# Side-chain replacements in a nanobody against 7,8-dihydroneopterin aldolase

The target is 7,8-dihydroneopterin aldolase from Candidatus Desantisbacteria.

Target sequence: MTKDKIILKGMSFYGYHGTSEIERRKGQRYYIDIEMIVDLEKAGRSDELSKTLDYKQACVLVKKIQGGKKYRLLEALAEDTAGALLDKFKEIHDITVKVRKPRPPVGGLIEYAEIEINRMQKPDKAWGSKIR

Starting nanobody, numbered sequentially along the chain: AVQLQASGGGFVQPGGSLRLSCAASGFPVWLYDTGWFRQAPGKEREFVSSIRGTRGTINYADSVKGRFTISRDNSKNTVYLQMNSLRAEDTATYYCAKGARYDDSPEPDYWGQGTQVTVSS

Backbone model:
């Protein structure tokens, strides 16, 4: 298993996620970081774009997910983000997703709140069996 | 809350066509596996067709390949099953289904209410 990675750090979005009325009505800025474990040897040896993961497409997908619904929990946003990226790009072995709220409503006690999750690629199986 | 509302069933003669619709709410259809299963009286529920998540990979059961076409309209959050060249063996209750994202289970985690398709002369 390779340890090579593609890191997308500091993707910034304005969103309406959260459980409080103020967060959901007025919104706030969020940051999403993605770390994808992907074998980069073939791309590096060939200098061919087709041999690597197109991280522009990964950014477009993240934007679509965070803008497609108002999440109550950052954990749920992170979960959907990880799942969508793993589904789109089978070459990802493992993914780390961080979602951060800078200036959480806790009276200035912390600089930010951040959720970090790690998920592994799952087998590419389809439905095809009878269901008991 | 997740809801899947299937419609478009009915009575049709052999060789005829029907189009089933599955209106989804509570999740975006382009982000999850969705598809169709069917169940004839006294038989197990069986797979018909699916569209895989963001990749959009389409699968069909061998018994319907070339006759059925699955599609989806992301702006209407709806999955369709176009059924052509219908046969008596296609008679069943057709169920729309949603898959779990990370589970490698061979079965969906949510089912719609079915719509009846009856193929008879």
């Amino acid at each position: 298993m390779t340890k090579d990675k593609i890191i997308l750090k500091g993707m910034s979005f304005y969103g309406y996620h959260g459980t409080s009325e103020i967060e959901r009505r007025k919104g706030q800025r969020y940051y999403i970081d993605i770390e994808m474990i992907v074998d980069l040897e073939k791309a590096g040896r060939s200098d061919e774009l087709s041999k690597t993961l197109d991280y522009k497409q990964a950014c477009v997908l993240v934007k679509k997910i965070q803008g497609g619904k108002k999440y109550r929990l950052l954990e749920a946003l992170a979960e959907d983000t990880a799942g969508a990226l793993l589904d789109k790009f089978k070459e990802i072995h493992d993914i780390t997703v961080k979602v951060r709220k800078p200036r959480p409503p806790v009276g200035g006690l912390i600089e930010y709140a951040e959720i970090e999750i790690n998920r592994m690629q799952k087998p590419d199986k389809a439905w095809g069996s009878k269901i008991r | 809350a997740v809801q899947l509302q299937a419609s478009g069933g009915g009575f049709v003669q052999p060789g005829g066509s029907l189009r089933l619709s599955c209106a989804a709410s509570g999740f975006p259809v382009w982000l999850y596996d969705t598809g169709w299963f069917r169940q004839a009286p006294g038989k197990e529920r069986e797979f018909v067709s699916s569209i895989r998540g963001t990749r959009g990979t389409i699968n069909y059961a061998d018994s319907v390949k070339g006759r059925f076409t699955i599609s989806r309209d992301n702006s209407k959050n709806t999955v369709y099953l176009q059924m052509n060249s219908l046969r008596a063996e296609d008679t069943a209750t057709y169920y729309c289904a949603k898959g779990a994202r990370y589970d490698d289970s061979p079965e969906p985690d949510y089912w719609g209410q079915g719509t009846q398709v009856t193929v008879s002369s």

All structures and binding effects described here come from computation, and none has been measured.

## The CDR3 and CDR1 loops

The p.Glu107Ile design derives from the starting nanobody, the first parent, and is predicted to bind neither more strongly nor more weakly. In CDR3, Ile107 lies against target Ile131, but the parent cannot be placed reliably on the target, so there are no earlier contacts to compare. The replacement is not kept.

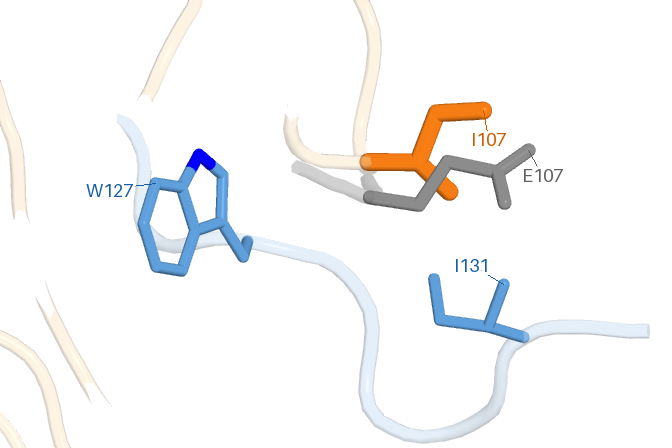
The p.Glu107Ile site, with the old side chain in gray, the new one in orange, and target Trp127 and Ile131 in blue. The close-ups each come from a single predicted structure, whose polar contacts are dashed; the description keeps to bonds found in a majority of the models.

For the binder carrying p.Pro28Gln, predicted association is strongly favored over the parent. The complex now has a defined arrangement, in which CDR1 Gln28 rests on target Gly68 and Lys69 and hydrogen-bonds to Tyr71 and the Ile65 backbone. Unlike proline, glutamine can donate and accept side-chain hydrogen bonds, which plausibly anchors CDR1 where a target helix ends. This design becomes the parent.

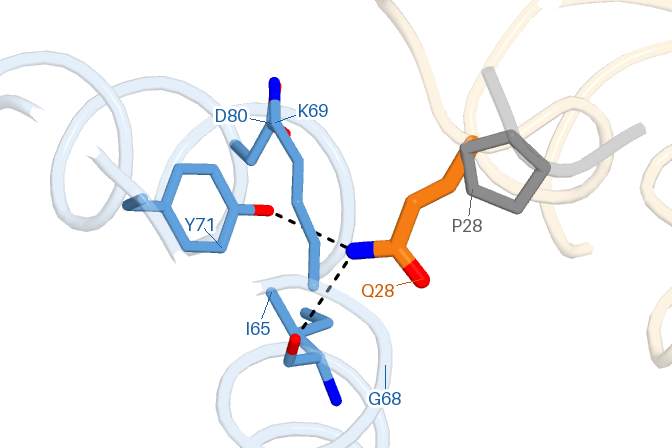
The p.Pro28Gln site with target Ile65, Gly68, Lys69 and Tyr71.

Against the target, p.Leu31Ile makes for an essentially unchanged binder in the prediction. Both isomers contact target Ile65 and Asp80 from CDR1. Binder Thr54 and Arg55 gain hydrogen bonds around target Ala84, Asp87 and Lys88 without evident benefit, and the parent stays.

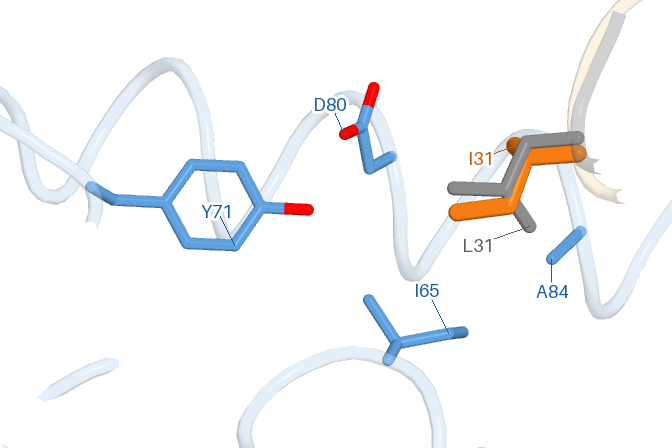
The p.Leu31Ile site with target Ile65, Tyr71, Asp80 and Ala84.

With p.Ala100Gly, the modelled hold on the target is about the same. Neither residue makes a persistent target contact from this CDR3 position, so the methyl group appears dispensable. The replacement is not carried forward.

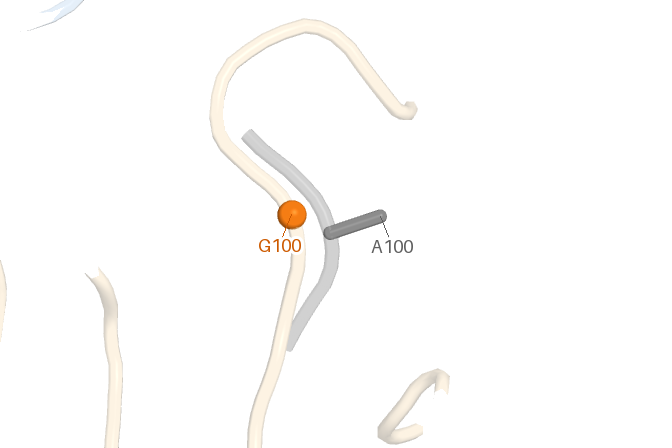
The p.Ala100Gly site, with no target residue near enough to be drawn.

## CDR1 and its neighbours in CDR2 and CDR3

The p.Trp30Met + p.Arg52Asp design is expected to bind less strongly than the parent. CDR1 Trp30 spans Leu61, Lys64 and Ile65 on a target helix, whereas methionine reaches only Lys64. In CDR2, Asp52 loses the hydrogen bond that arginine makes to the target Lys125 backbone, and framework bonds to target Ser129 and Ile131 also disappear. Either replacement could be responsible, and neither is kept.

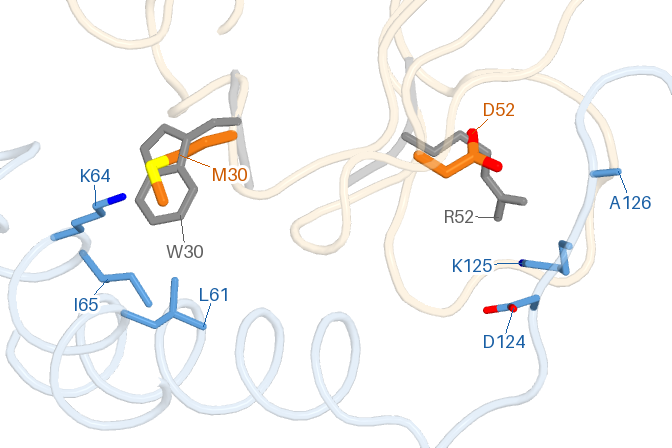
The p.Trp30Met + p.Arg52Asp sites with target Leu61, Lys64, Ile65 and Lys125.

Built from the same parent, p.Gln28Glu + p.Arg52Asp + p.Lys98Val is predicted to be a much weaker binder and is discarded. No dependable bound arrangement emerges. Glutamate lacks the donor that Gln28 offers the target Ile65 backbone, which is one possible cause. However, the design also removes Arg52 and CDR3 Lys98, which grazes target Trp127, and becomes considerably more negative overall.

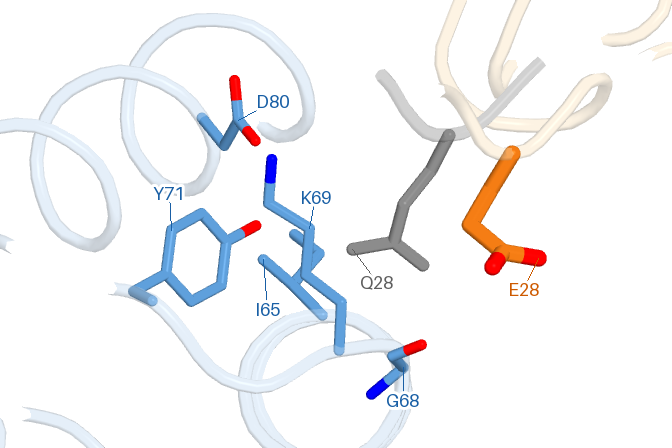
The p.Gln28Glu site with target Ile65, Gly68, Lys69 and Tyr71.

For p.Leu31Ile + p.Thr34Met, computed association is favored over the parent. Ile31 keeps the contacts of leucine, and CDR1 Met34, like threonine, only brushes target Trp127. Elsewhere, binder Tyr102 gains contact with target Leu86 and a hydrogen bond to the Ala82 backbone. Since p.Leu31Ile alone is neutral, the gain points to Met34, alone or in concert with Ile31, though its own contacts do not explain why. Both replacements enter the parent.

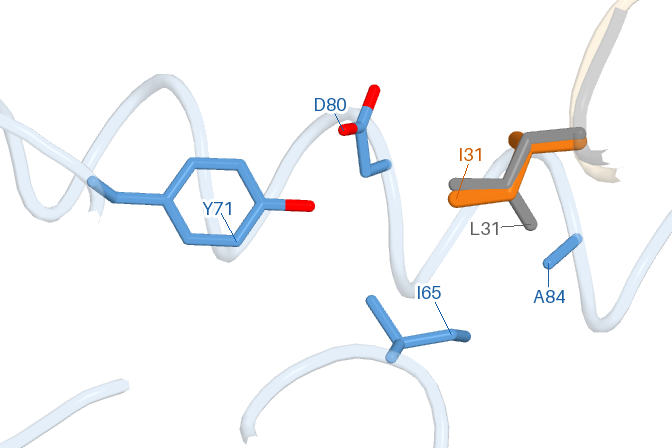
The p.Leu31Ile site beside target Ile65, Tyr71, Asp80 and Ala84.

With p.Pro108Phe, the predicted hold loosens, and the parent is retained. CDR3 Pro108 sits against target Trp127, whereas phenylalanine meets Ile131 instead. Framework Phe37 also loses contact with target Trp127, and two of the binder's other framework residues shift their contacts. The compact proline ring may allow a fit around the tryptophan that the larger ring disturbs.

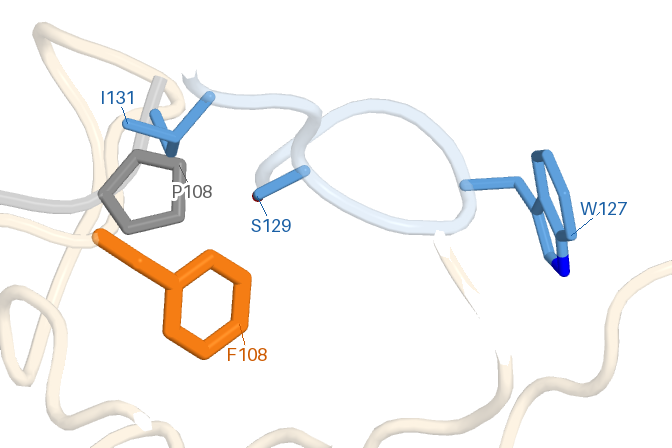
The p.Pro108Phe site with target Trp127, Ser129 and Ile131.

With p.Trp30Glu + p.Arg101Tyr + p.Tyr102Asn, the modelled grip weakens. Glu30 forms a salt bridge with target Lys64 but gives up Leu61 and Ile65. In CDR3, Tyr101 exchanges arginine's contact with target Asp87 for hydrogen bonds to the Glu79 and Asp80 backbone. Asn102 retains only target Lys122 from the broad patch that tyrosine covers. The new polar contacts apparently fail to offset the lost aromatic packing, although the individual effects cannot be separated. None is kept.

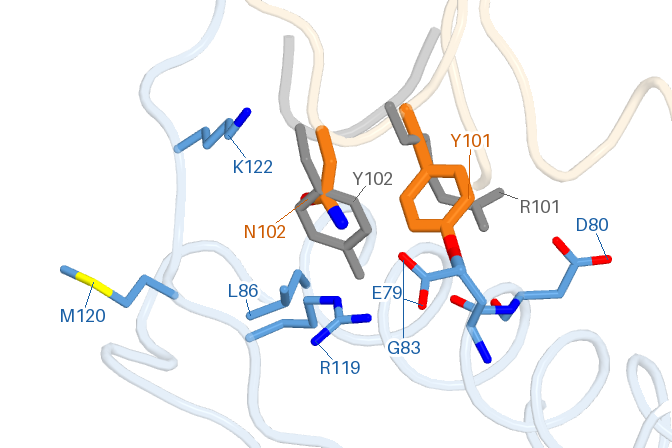
The p.Arg101Tyr + p.Tyr102Asn sites with target Glu79, Asp80, Gly83, Leu86, Arg119 and Lys122.

The p.Gln28Asp + p.Arg101Asn design is expected to bind far less strongly and is set aside. In the parent, Gln28 bonds to target Ile65 and Tyr71 while Arg101 lies along target Gly83 and Asp87; the variant has no trustworthy placement. This second large loss with an acid at position 28 suggests a need for the neutral amide, although neither acid is examined alone.

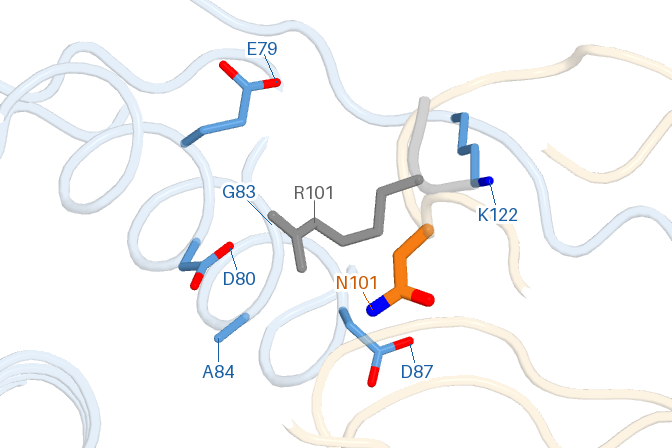
The p.Arg101Asn site with target Glu79, Gly83, Ala84 and Asp87.

## The target helices and adjoining loops

Derived from the parent, p.Gly53Ile is predicted to be the weaker binder. In CDR2, isoleucine presses against target Asp87, which glycine scarcely reaches. Although some contacts form elsewhere, binder Ile31 leaves target Ile65 and binder Thr54 leaves target Ala84. A branched side chain may restrict the loop and displace its neighbours, and Gly53 is retained.

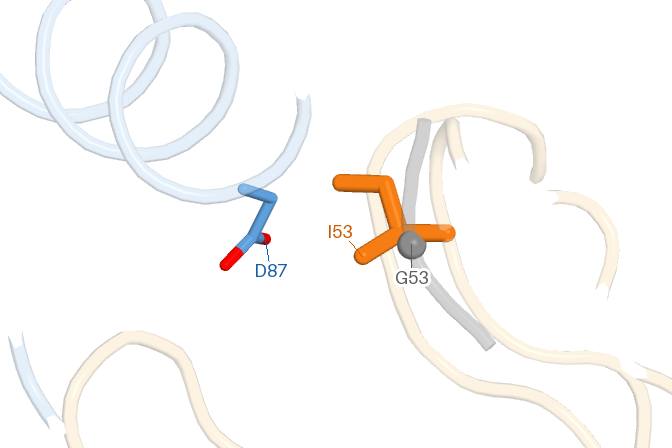
The p.Gly53Ile site with target Asp87.

For the binder carrying p.Tyr32Gly + p.Asp104Tyr, computed association is disfavored relative to the parent. CDR1 Tyr32 both packs against and hydrogen-bonds to target Asp80, and glycine does neither. CDR3 position 104 touches target Lys125 before and after. The missing Tyr32 side chain is thus the more apparent explanation, though it is not isolated, and both replacements are dropped.

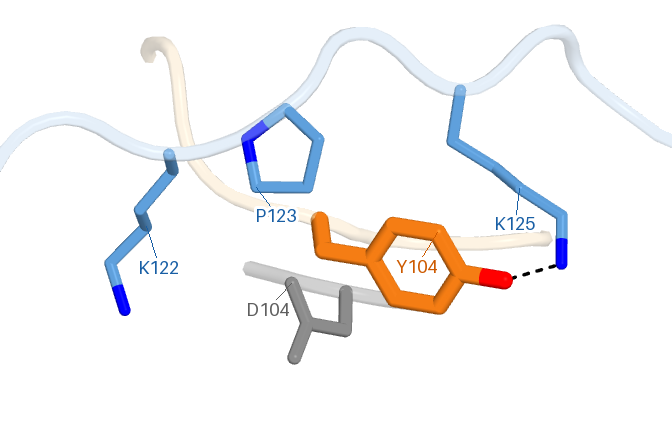
The p.Asp104Tyr site with target Lys122, Pro123 and Lys125.

Against the target, p.Gln28Thr makes for a worse predicted binder. Threonine only skims target Lys69, Tyr71 and Asp80, making none of glutamine's hydrogen bonds, and the binder Gly26 backbone loses its bond to target Lys69. Polarity alone seems insufficient here without the reach of glutamine, which stays in the parent.

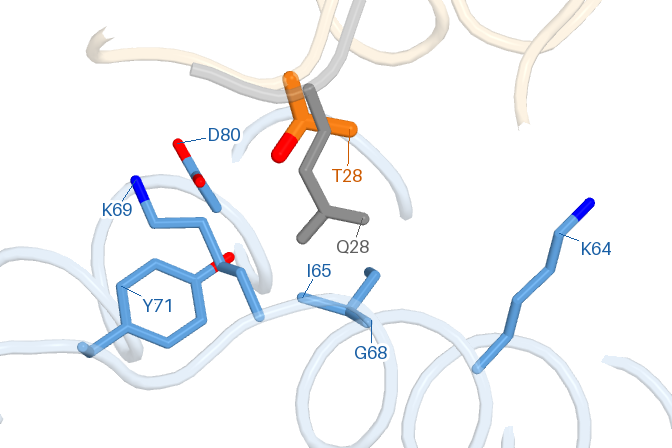
The p.Gln28Thr site with target Ile65, Gly68, Lys69, Tyr71 and Asp80.

With p.Trp30Phe + p.Ile31Leu + p.Asp104Ser, the modelled hold loosens. Phe30 keeps target Lys64 and Ile65 but misses Leu61, Leu31 preserves the contacts of isoleucine, and Ser104 adds a hydrogen bond to the target Pro123 backbone. Reduced coverage of the helix may contribute, as may the departure of binder Tyr102 from target Ala82 and Leu86. The parent is unchanged.

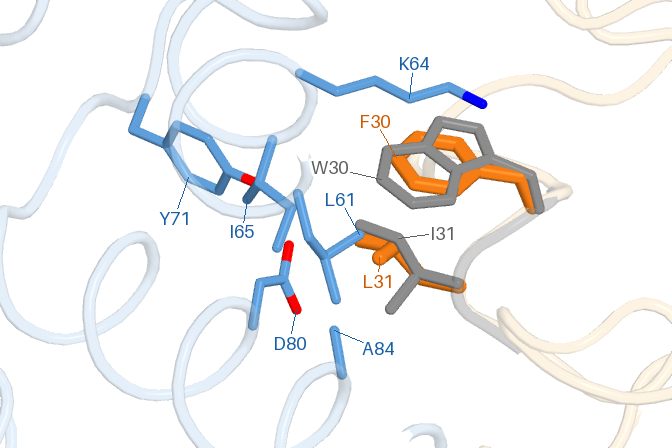
The p.Trp30Phe + p.Ile31Leu sites with target Leu61, Lys64, Ile65 and Asp80.

The p.Thr54Val design is expected to bind more strongly and becomes the parent. CDR2 Thr54 contacts only target Ala84; valine keeps that contact, adds Lys88 and bonds through its backbone to target Asp87. Exchanging a hydroxyl for a methyl preserves the shape of the side chain and probably better suits a surface formed by alanine and the aliphatic part of lysine.

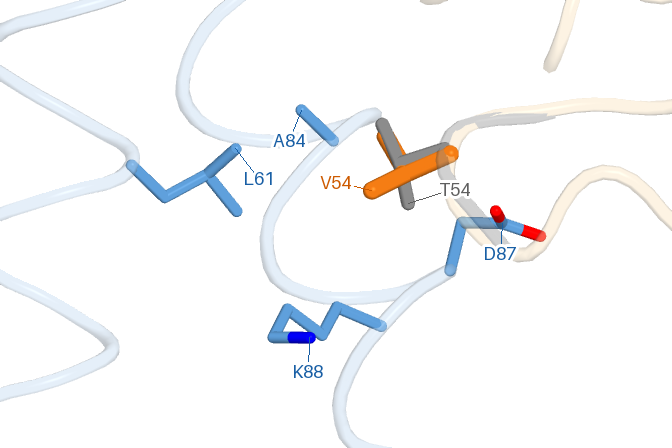
The p.Thr54Val site with target Leu61, Ala84, Asp87 and Lys88.

Built from this new parent, p.Trp30Glu + p.Tyr32Asn is the weaker binder in the prediction and is not kept. Glu30 again pairs with target Lys64 at the expense of Leu61 and Ile65, while Asn32 makes no lasting contact with target Asp80. Binder Gln28 also loses its bond to target Tyr71, suggesting that one or both aromatic residues help to position the rest of CDR1.

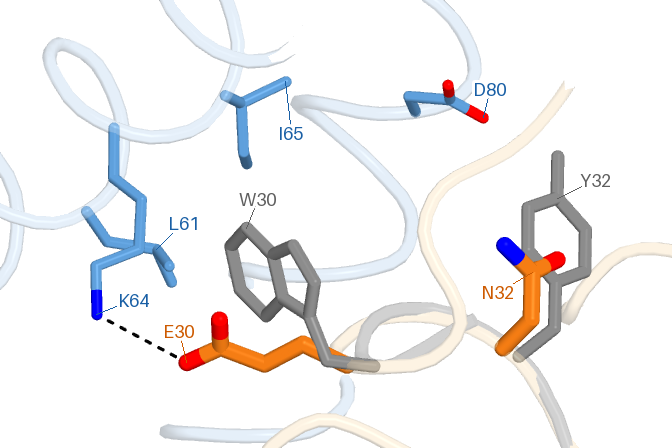
The p.Trp30Glu + p.Tyr32Asn sites with target Leu61, Lys64, Ile65 and Asp80.

## CDR2, CDR3 and the target's C-terminal tail

For p.Arg52Asn + p.Pro106Tyr + p.Asp109Gly, predicted association is favored over the parent, and all three are kept. Asn52 hydrogen-bonds to target Asp87 in place of arginine's bond to the Lys125 backbone. Where Pro106 makes a backbone bond with target Gly128, Tyr106 spreads across target Ala126, Ser129, Ile131 and Arg132 and bonds to the Ile131 backbone. Position 109 has no persistent contact in either form. The tyrosine may compensate for the framework bonds lost at target Ser129 and Ile131, but the gain can be assigned only to the combination.

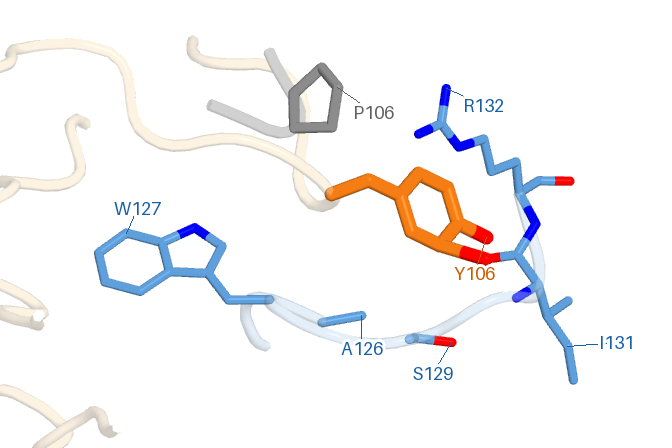
The p.Pro106Tyr site with target Ala126, Trp127, Ser129, Ile131 and Arg132.

## The interface as a whole

The best design overall carries p.Pro28Gln + p.Leu31Ile + p.Thr34Met + p.Arg52Asn + p.Thr54Val + p.Pro106Tyr + p.Asp109Gly. Its interface is modelled with confidence, and its predicted binding is far better than that of the starting nanobody.

Final sequence: AVQLQASGGGFVQPGGSLRLSCAASGFQVWIYDMGWFRQAPGKEREFVSSINGVRGTINYADSVKGRFTISRDNSKNTVYLQMNSLRAEDTATYYCAKGARYDDSYEPGYWGQGTQVTVSS

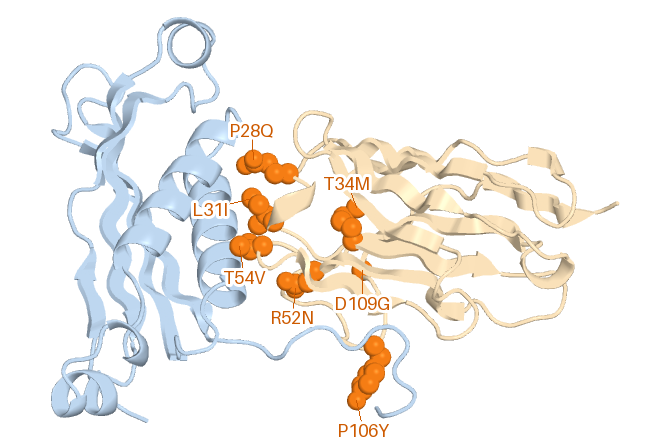
The final complex, with the target in pale blue, the binder in pale orange and the side chains that differ from the start as orange spheres.

The predictions most clearly favor a long, neutral amide at binder position 28, able to reach target Tyr71 and the Ile65 backbone. Nearby, they favor keeping Trp30 across target Leu61, Lys64 and Ile65, and Tyr32 against target Asp80, although this evidence comes from combined replacements. Position 31 accepts leucine or isoleucine, and Met34 is favored alongside the latter.

In CDR2, the preference is for glycine at 53 and a small hydrophobic side chain at 54. CDR3 Tyr102 contacts target Glu79, Arg119 and Lys122, while compact Pro108 joins framework Phe37 and Phe47 around target Trp127. An aromatic Tyr106 along the target's tail is favored together with Asn52 and Gly109.

The predictions disfavor threonine at 28, isoleucine at 53 and phenylalanine at 108, as well as the combinations that place an acid at 28, 30 or 52. In these designs, a new salt bridge or hydrogen bond does not rescue predicted binding when broad aromatic packing is lost with it.